# Fitting an antibody Fv to 3-hydroxyanthranilate 3,4-dioxygenase

This site on 3-hydroxyanthranilate 3,4-dioxygenase mixes charged side chains and amides with exposed hydrophobic groups, spread over helix, strand and loop. A binder has to cover the greasy parts while compensating the polar groups for any water it strips from them.

The target sequence is: MERPVRVRTWVEENRDSFLPPVCNKLLHKEQLKVMFIGGPNIRKDYHIEEGEEVFYQLQGDMVLQVLERGKHRDVAIQQGEIFLLPAGIPHSPQRFANTVGLVIERRRLKTELDGLRYYVGNTTDVLFEKWFYCEDLGTQLAPIIQEAERGHVAVAAGGLLCGDHGGTAPEPDPR

The starting Fv is: VH: EVQLQQSGAELVKAGASVKLSCPASGLSVNSDYIHWVKQRPEQGLEWIGRIVMGFSLTKFDPKFQGKATITADTSSNTAYLQLSSLTSEDTAVYYCAREGLFGLDYWGQGTTLTVSS VL: DIQMTQSSSSFSVSLGDRVTITCKATEDIDGFLAWYQQKPGSAPRLLISGATKLETGVPSRFSGSGSGKDYTLSITSLQTEDVATYYCQQSLSSVWTFGGGTKLEIK

Folding the sequences together gives this model.
Amino acid sequence: MERPVRVRTWVEENRDSFLPPVCNKLLHKEQLKVMFIGGPNIRKDYHIEEGEEVFYQLQGDMVLQVLERGKHRDVAIQQGEIFLLPAGIPHSPQRFANTVGLVIERRRLKTELDGLRYYVGNTTDVLFEKWFYCEDLGTQLAPIIQEAERGHVAVAAGGLLCGDHGGTAPEPDPR
Amino acid sequence: EVQLQQSGAELVKAGASVKLSCPASGLSVNSDYIHWVKQRPEQGLEWIGRIVMGFSLTKFDPKFQGKATITADTSSNTAYLQLSSLTSEDTAVYYCAREGLFGLDYWGQGTTLTVSS
Amino acid sequence: DIQMTQSSSSFSVSLGDRVTITCKATEDIDGFLAWYQQKPGSAPRLLISGATKLETGVPSRFSGSGSGKDYTLSITSLQTEDVATYYCQQSLSSVWTFGGGTKLEIK
Repeated sequence: MERPVRVRTWVEENRDSFLPPVCNKLLHKEQLKVMFIGGPNIRKDYHIEEGEEVFYQLQGDMVLQVLERGKHRDVAIQQGEIFLLPAGIPHSPQRFANTVGLVIERRRLKTELDGLRYYVGNTTDVLFEKWFYCEDLGTQLAPIIQEAERGHVAVAAGGLLCGDHGGTAPEPDPR
Repeated sequence: EVQLQQSGAELVKAGASVKLSCPASGLSVNSDYIHWVKQRPEQGLEWIGRIVMGFSLTKFDPKFQGKATITADTSSNTAYLQLSSLTSEDTAVYYCAREGLFGLDYWGQGTTLTVSS
Repeated sequence: DIQMTQSSSSFSVSLGDRVTITCKATEDIDGFLAWYQQKPGSAPRLLISGATKLETGVPSRFSGSGSGKDYTLSITSLQTEDVATYYCQQSLSSVWTFGGGTKLEIK
């Protein structure tokens, strides 16, 4: 059983891990993945998973963009706030420079798939999506994003590979 | 690296408005928070507010609501502070600053605003 | 909103002194505290972030401590270049606030 961690001290000791190109650091990684994430990371890709996710902002705010009941919605999560994202909701985290958030999610069941999706502009029409068994999101997203870039999605000038999804998403074709 | 090059001194008549600029390099106004801080002559620092462009995350000290408007322009990578209905109380140096981890780690040189009657 | 109080507006100091500047918050701010140094005619400079973290390029004679509502900035051997005004600032709430400042003056 590991000792309790003073989060602010741990974040300060690891502050390089919350800046580009790394942007995140796992505190726990077995059945529950407990991860601290920095920025900046502004993205267009949406992630869908069958488990719930917990978001908490230690320093600064974030915006979690979701598609809920066929409508795009921005969920602002301010410093000191916690938010539970229900299963199955497509979401796209927007993270800013010199912020630090906490994300908790669980290891996938063998029957569960994750989705990576792009929409056409600000519409709800799907431009690209791919479903995969997620063992390590950070390493698995980059090839999928590259596939979307080659076939369907115009490459946007982006930030560094960073954050919840491990990469800079290309901007989708507005048509 | 990070640079915040604030506009030059302004002399403006009471009752008018002014828009102070903070062009930035080494950061993006679309992903970095930019703060504005007021300092009256021989007085302390007053936080006005902050912005990151593209999202509804602008925040103000309530005492500046209706007085100050903070905006940004991604094409010029510039943050702005607009002050309306100027009075002698608005005579001050106005700083822009970048938010680092747990503090404001880069500051502009400040813009001196003088409000004349 | 969280108010920050620096009880002394000025100190008379001598070179080589150990100087301690205090800062009190109206609410527990859990180490969301920064210290700034400002010299006349210049912008403030961040010295300490997160209550205790010395920023790059800041001399090791500076240190920060405290928790909860009560925080201190210490200078262990005052140098001439340390004569300035020092501000604390909390970043826990959505409205950031500065202390009133503490000016160091040579005796």

All the structures and binding effects described here are predicted by computation, and none has been measured. Antibody residues carry H: for the heavy chain or L: for the light chain, and target residues have no prefix. Numbering runs sequentially along each chain rather than following an antibody scheme. Each mutant is made from the current lead, which at first is the starting Fv.

## H:D32E and L:E55Q

H:Asp32 in CDR-H1 rests against Ala97, and L:Glu55 in CDR-L2 forms a salt bridge with Arg15. One swap lengthens an acid by a methylene, and the other turns an acid into a neutral amide.

The pair is predicted to diminish binding, so the starting Fv stays. The mutant cannot be placed reliably on the target, which leaves no new contacts to inspect. Losing the charge opposite Arg15 is a plausible cost, but it cannot be separated from the change beside Ala97.

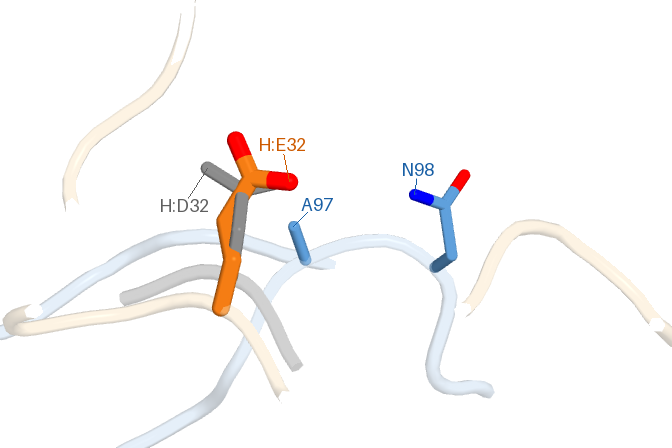
H:D32E near Ala97 and Asn98, with the old side chain in gray, the new one in orange and target residues in blue. In every panel, a dashed line is a polar contact in that particular model; the discussion ignores those that don't recur across predictions.

## H:R50Q and H:L57N

Both swaps put amides into CDR-H2. H:Arg50 pairs with the carboxylate of Asp61, while H:Leu57 lies against Asp61, Val63 and Phe96.

This mutant is expected to be a weaker binder and is set aside. Its binding geometry is uncertain, but chemistry suggests that either swap could hurt. Glutamine cannot supply arginine's charge, and asparagine is a poor substitute for leucine against valine and an aromatic ring.

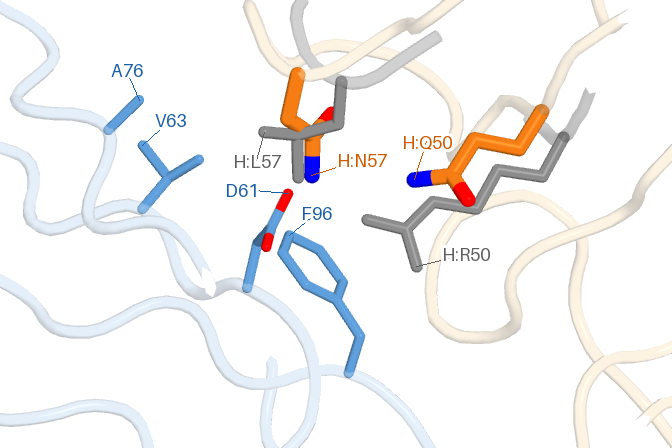
H:R50Q and H:L57N with Asp61, Val63, Ala76 and Phe96 of the target.

## H:L57P and H:L101P

Here proline replaces H:Leu57, on Asp61, Val63 and Phe96, and also H:Leu101 in CDR-H3, which leans on Arg15 and Asn98.

The combination is predicted to be strongly deleterious, and both leucines stay. No dependable model of the complex emerges. Proline has less reach than leucine, lacks a backbone NH and restricts the chain, so the swaps may both remove packing and distort the loops.

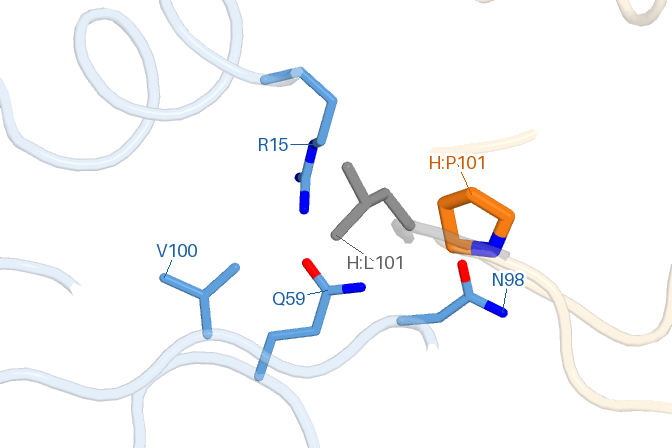
H:L101P among Arg15, Gln59, Asn98 and Val100.

## L:S49G and L:S91G

L:Ser49, a framework residue, just grazes Arg15. L:Ser91 in CDR-L3 makes a backbone hydrogen bond to Gln79. Each becomes glycine.

Together these swaps are predicted to impair binding severely, and they are dropped. The mutant has no trustworthy bound arrangement, and the old contacts do not explain so large a loss, since glycine can make the same backbone bond. Added flexibility might make that backbone harder to hold in position.

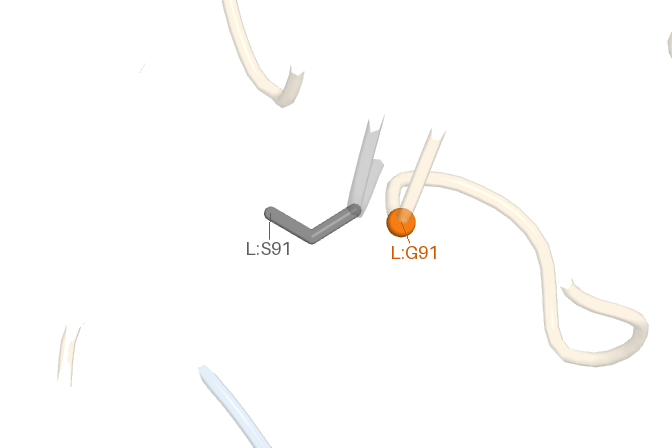
L:S91G, with no target residue near enough to be drawn.

## H:F102W and L:S94I

H:Phe102 in CDR-H3 sits against Glu12 and Gln59, whereas L:Ser94 in CDR-L3 has no persistent partner on the target. Both side chains grow.

A much weaker binder is expected, so the current lead is unchanged. The prediction does not settle on a way of docking. The larger ring may fit poorly in this version of CDR-H3, or isoleucine may disturb CDR-L3, and this mutant cannot distinguish the two.

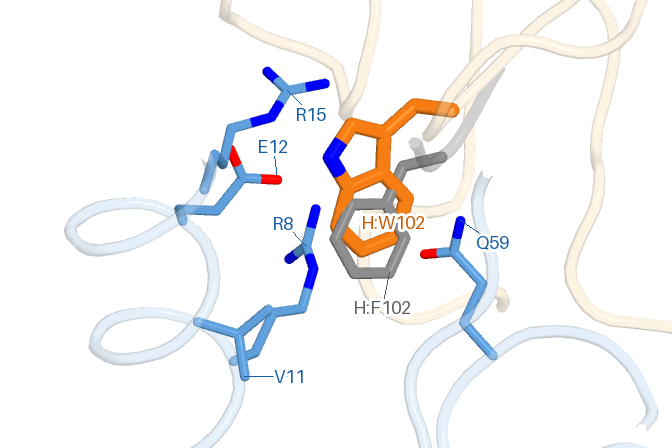
H:F102W beside Arg8, Val11, Glu12, Arg15 and Gln59.

## H:E99Q and H:F102L

In CDR-H3, H:Glu99 makes a backbone hydrogen bond to Asn98, and H:Phe102 covers Glu12 and Gln59. The swaps neutralize the first and trim the second to an aliphatic side chain.

This pair is predicted to boost binding, and the mutant becomes the current lead. H:Gln99 only brushes Asn98, and H:Leu102 keeps the contact with Gln59 but not Glu12. Elsewhere, the salt bridge from H:Lys59 to Asp61 disappears.

The contacts therefore do not account for the gain. An amide may be cheaper to desolvate than a carboxylate, or leucine may settle more easily against Gln59, but neither swap is tested alone.

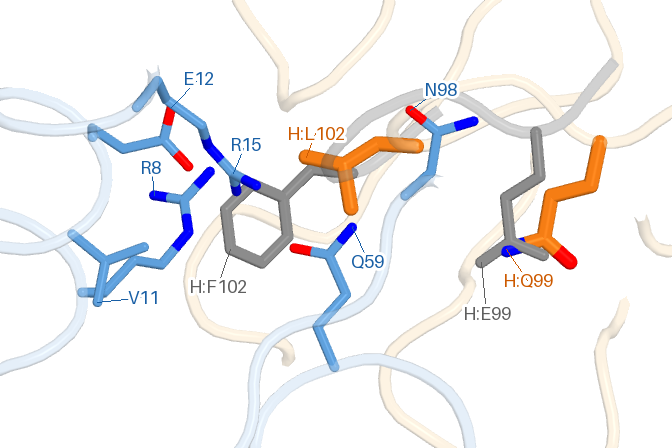
H:E99Q and H:F102L with Arg8, Val11, Glu12, Arg15, Gln59 and Asn98.

## H:N30W and H:L102W

Tryptophan now replaces H:Asn30 in CDR-H1, which skims Ile42 and Phe96, and the new H:Leu102 on Gln59.

The change is predicted to be neutral and is not carried forward. H:Trp30 is as marginal a contact as the asparagine. H:Trp102 lies against Val11 and Gln59 and hydrogen-bonds to Glu12, while L:Phe32 picks up Leu58.

Those additions bring no net benefit, perhaps because burying polar groups offsets them. Tryptophan can evidently be accommodated at H:102, so the earlier loss with H:F102W may owe more to L:S94I or to the surrounding sequence, which still had H:Glu99.

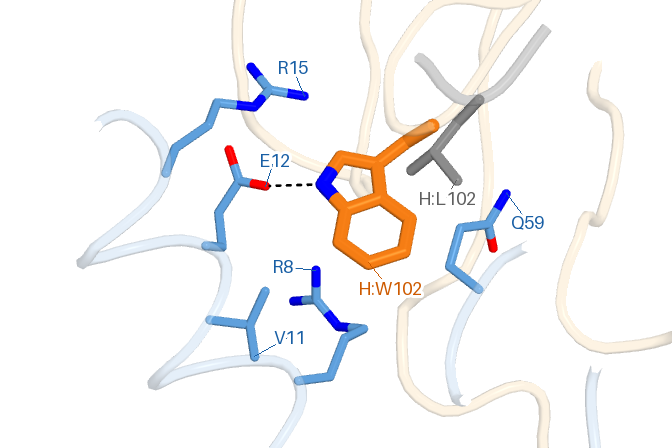
H:L102W beside Arg8, Val11, Glu12, Arg15 and Gln59.

## H:G100I and L:G50V

In the current lead, H:Gly100 in CDR-H3 makes a backbone hydrogen bond to Asn98, and L:Gly50 in CDR-L2 lightly touches Arg8. Both receive β-branched side chains.

These swaps are predicted to diminish binding sharply, and the glycines are kept. The mutant's position on the target is unresolved. Glycine allows close approach and backbone angles that isoleucine and valine resist, so crowding or strain at either site is a reasonable guess.

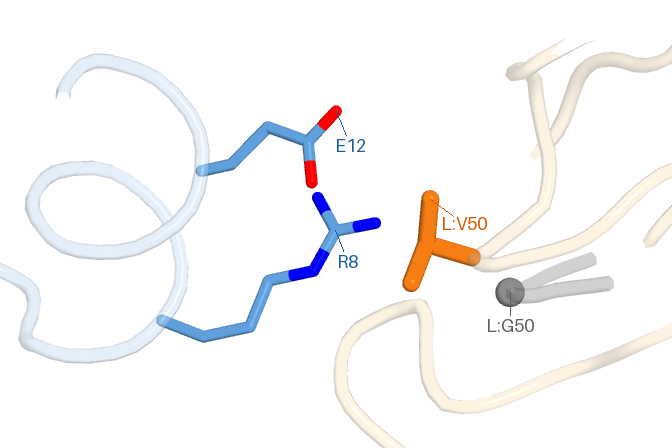
L:G50V near Arg8 and Glu12.

## H:R50G and H:F55L

H:Arg50 bridges to Asp61, and H:Phe55, also in CDR-H2, spreads over Ile42, Val63, Gln94 and Phe96. The mutant removes the first side chain and shrinks the second.

It is expected to bind more weakly than the current lead and is discarded. H:Gly50 makes no lasting contact, and H:Leu55 reaches only Val63 and Phe96. H:Tyr33 and H:Leu57 both come off Phe96, and the tyrosine loses its hydrogen bond to the Asp61 backbone.

H:Lys59 regains its salt bridge with Asp61, apparently without making up the difference. The spread of the losses suggests that one or both of the original side chains also help seat their neighbors.

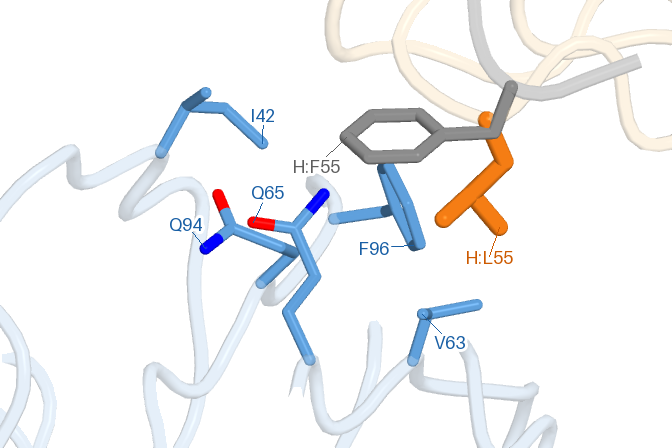
H:F55L with Ile42, Val63, Gln65, Gln94 and Phe96.

## H:S28G and L:G31L

H:Ser28 in CDR-H1 has no consistent contact with the target, and L:Gly31 in CDR-L1 makes a backbone hydrogen bond to Arg8. One loop gains a glycine as the other loses one.

Predicted binding is essentially unchanged, so the current lead stands. Neither new residue engages the target steadily, but L:Asp30 switches its salt bridge from Arg6 to Arg8. That rearrangement may compensate for the lost hydrogen bond.

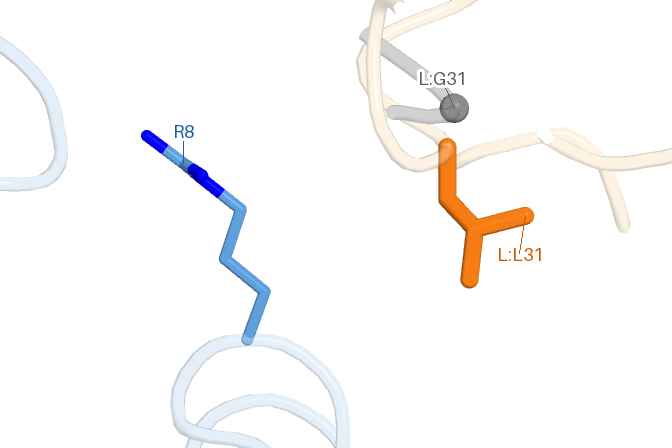
L:G31L and the target's Arg8.

## H:S28L and H:S31T

Within CDR-H1, the unengaged H:Ser28 becomes leucine. H:Ser31, whose backbone hydrogen-bonds to the backbone of Ala97, gains a methyl group as threonine.

The net effect is predicted to be neutral, and this mutant is not adopted. H:Leu28 just reaches Pro40. H:Thr31 preserves the bond to Ala97 and adds packing against Pro40, Ile42 and Phe96. There seems to be room for the methyl group, although filling it brings no clear advantage in this pairing.

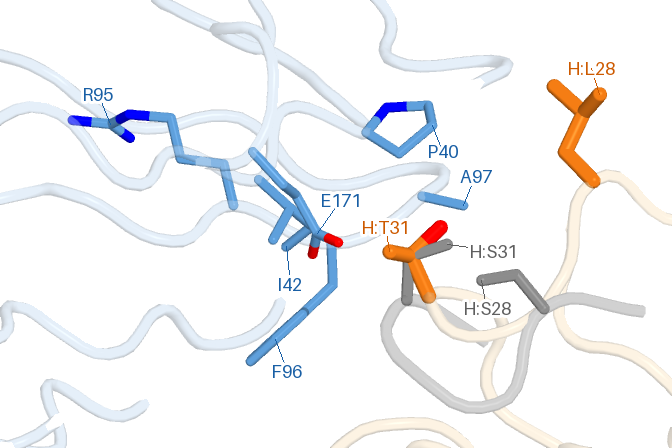
H:S28L and H:S31T with nearby target residues, including Pro40, Ile42, Phe96 and Ala97.

## H:D32I and L:F32Y

H:Asp32 makes only glancing contact with Ala97 in the current lead, and L:Phe32 in CDR-L1 lies against Arg8 and Gln59. The acid becomes hydrophobic, and the ring acquires a hydroxyl.

This combination is predicted to impair binding greatly and is rejected. H:Ile32 now rests on Ala97, while L:Tyr32 keeps Arg8 but loses Gln59.

Such modest shifts hardly explain the size of the drop. The hydroxyl may be awkward to bury, or the aspartate may support the shape of CDR-H1. Both mutants that replace H:Asp32 fare worse, though each carries a second swap.

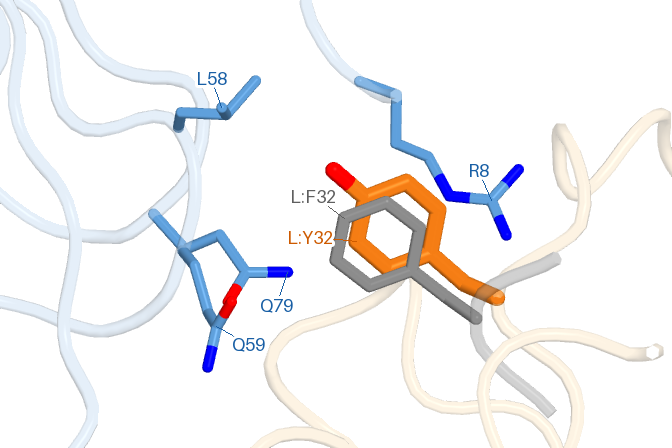
L:F32Y among Arg8, Leu58, Gln59 and Gln79.

## L:S91R and L:S93N

These CDR-L3 serines both face Gln79, L:Ser91 with a backbone hydrogen bond and L:Ser93 with a faint touch. They give way to larger polar side chains.

The mutant is expected to be a weaker binder, so the serines remain. L:Arg91 retains the bond to Gln79 and hydrogen-bonds to Gln59, and L:Asn93 makes its own backbone bond to Gln79. H:Tyr33 gains contact with Gly60 and Thr99, and H:Leu101 forms a backbone bond to Asn98, but H:Leu102 loses Gln59.

Arginine may be competing with that leucine for Gln59 while bringing in a charge that has no acidic partner on the target. New hydrogen bonds need not repay such costs, since they replace bonds to water.

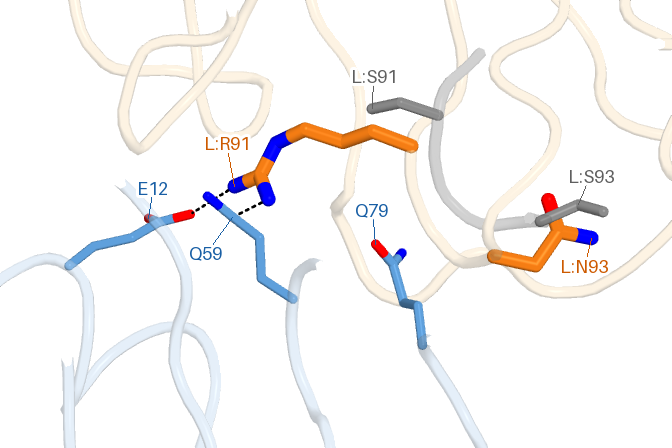
L:S91R and L:S93N with Glu12, Gln59 and Gln79.

## H:S31T and H:Y33F

H:Ser31, bonded backbone to backbone with Ala97, again becomes threonine. Its CDR-H1 neighbor H:Tyr33, which lies against Asp61 and Phe96 and hydrogen-bonds to the side chain and backbone of Asp61, loses its hydroxyl.

The swaps are predicted to improve binding, and both enter the current lead. H:Thr31 keeps the Ala97 bond and meets Pro40, while H:Phe33 stays on Phe96 and lets go of Asp61. H:Phe55 trades Ile42 for Gln65, L:Phe32 gains Gln79, and L:Asp30 loses its salt bridge with Arg6.

Because H:S31T also appears in a neutral mutant, H:Y33F or the combination is the likelier source of the gain, though neither swap is isolated. Perhaps the hydroxyl's bonds do not repay its desolvation when Asp61 already has H:Arg50 as a partner.

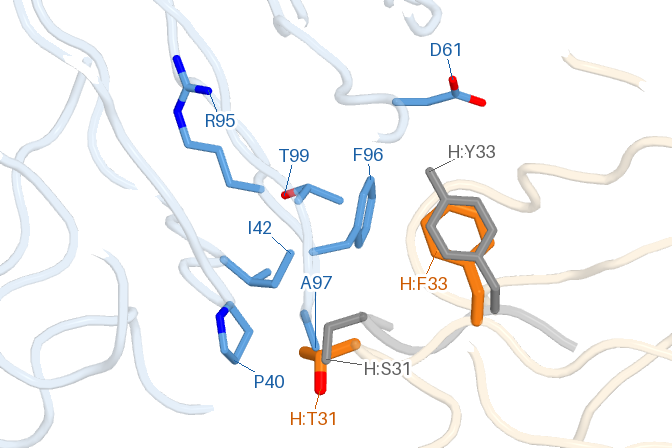
H:S31T and H:Y33F with surrounding target residues, including Pro40, Asp61, Phe96 and Ala97.

## The Fv with H:S31T, H:Y33F, H:E99Q and H:F102L

The best design carries these four heavy-chain swaps and the original light chain. It is expected to be a much stronger binder than the starting Fv, and its interface is modeled with confidence.

Its sequence is: VH: EVQLQQSGAELVKAGASVKLSCPASGLSVNTDFIHWVKQRPEQGLEWIGRIVMGFSLTKFDPKFQGKATITADTSSNTAYLQLSSLTSEDTAVYYCARQGLLGLDYWGQGTTLTVSS VL: DIQMTQSSSSFSVSLGDRVTITCKATEDIDGFLAWYQQKPGSAPRLLISGATKLETGVPSRFSGSGSGKDYTLSITSLQTEDVATYYCQQSLSSVWTFGGGTKLEIK

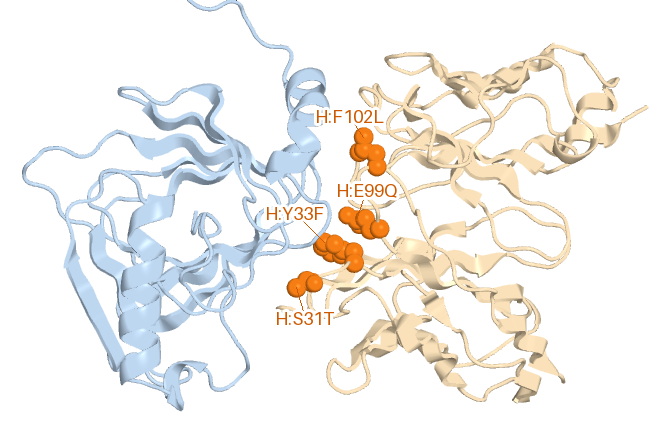
The whole final complex, with the target in pale blue, the binder in pale orange and the side chains that differ from the start as orange spheres.

## What this target wants from a binder

The predictions favor a hydrophobic cluster around Phe96, built from H:Phe33, H:Val52, H:Phe55 and H:Leu57. The last two also cover Val63, and the ring at H:55 extends to Gln65 and Gln94. Beside the cluster, they favor a positive charge at H:50 for Asp61 and a small residue at H:31 whose backbone pairs with Ala97.

In CDR-H3, the preferred arrangement is uncharged. H:Gln99 makes a backbone bond to Asn98 in the final model, H:Gly100 stays small, H:Leu101 lies on Arg15 and Asn98, and H:Leu102 covers Gln59. The light chain meets the helical residues, with L:Asp30 and L:Phe32 at Arg8 and L:Lys53 paired with Glu12. It also holds Gln79 through backbone bonds from L:Ser91 and L:Leu92.

The warnings all come from paired swaps, so they are tentative for any one position. The predictions disfavor proline in place of the contact leucines, branched residues at H:Gly100 and L:Gly50, and glycine or arginine at L:Ser91. They also argue against replacing H:Asp32 or L:Phe32, or removing the H:Arg50 charge while thinning the cluster on Phe96. Extra bulk and extra hydrogen bonds bring no dependable predicted gain here. The favored designs keep the backbone bonds and nonpolar packing while shedding a charge or hydroxyl that may cost more to bury than it returns.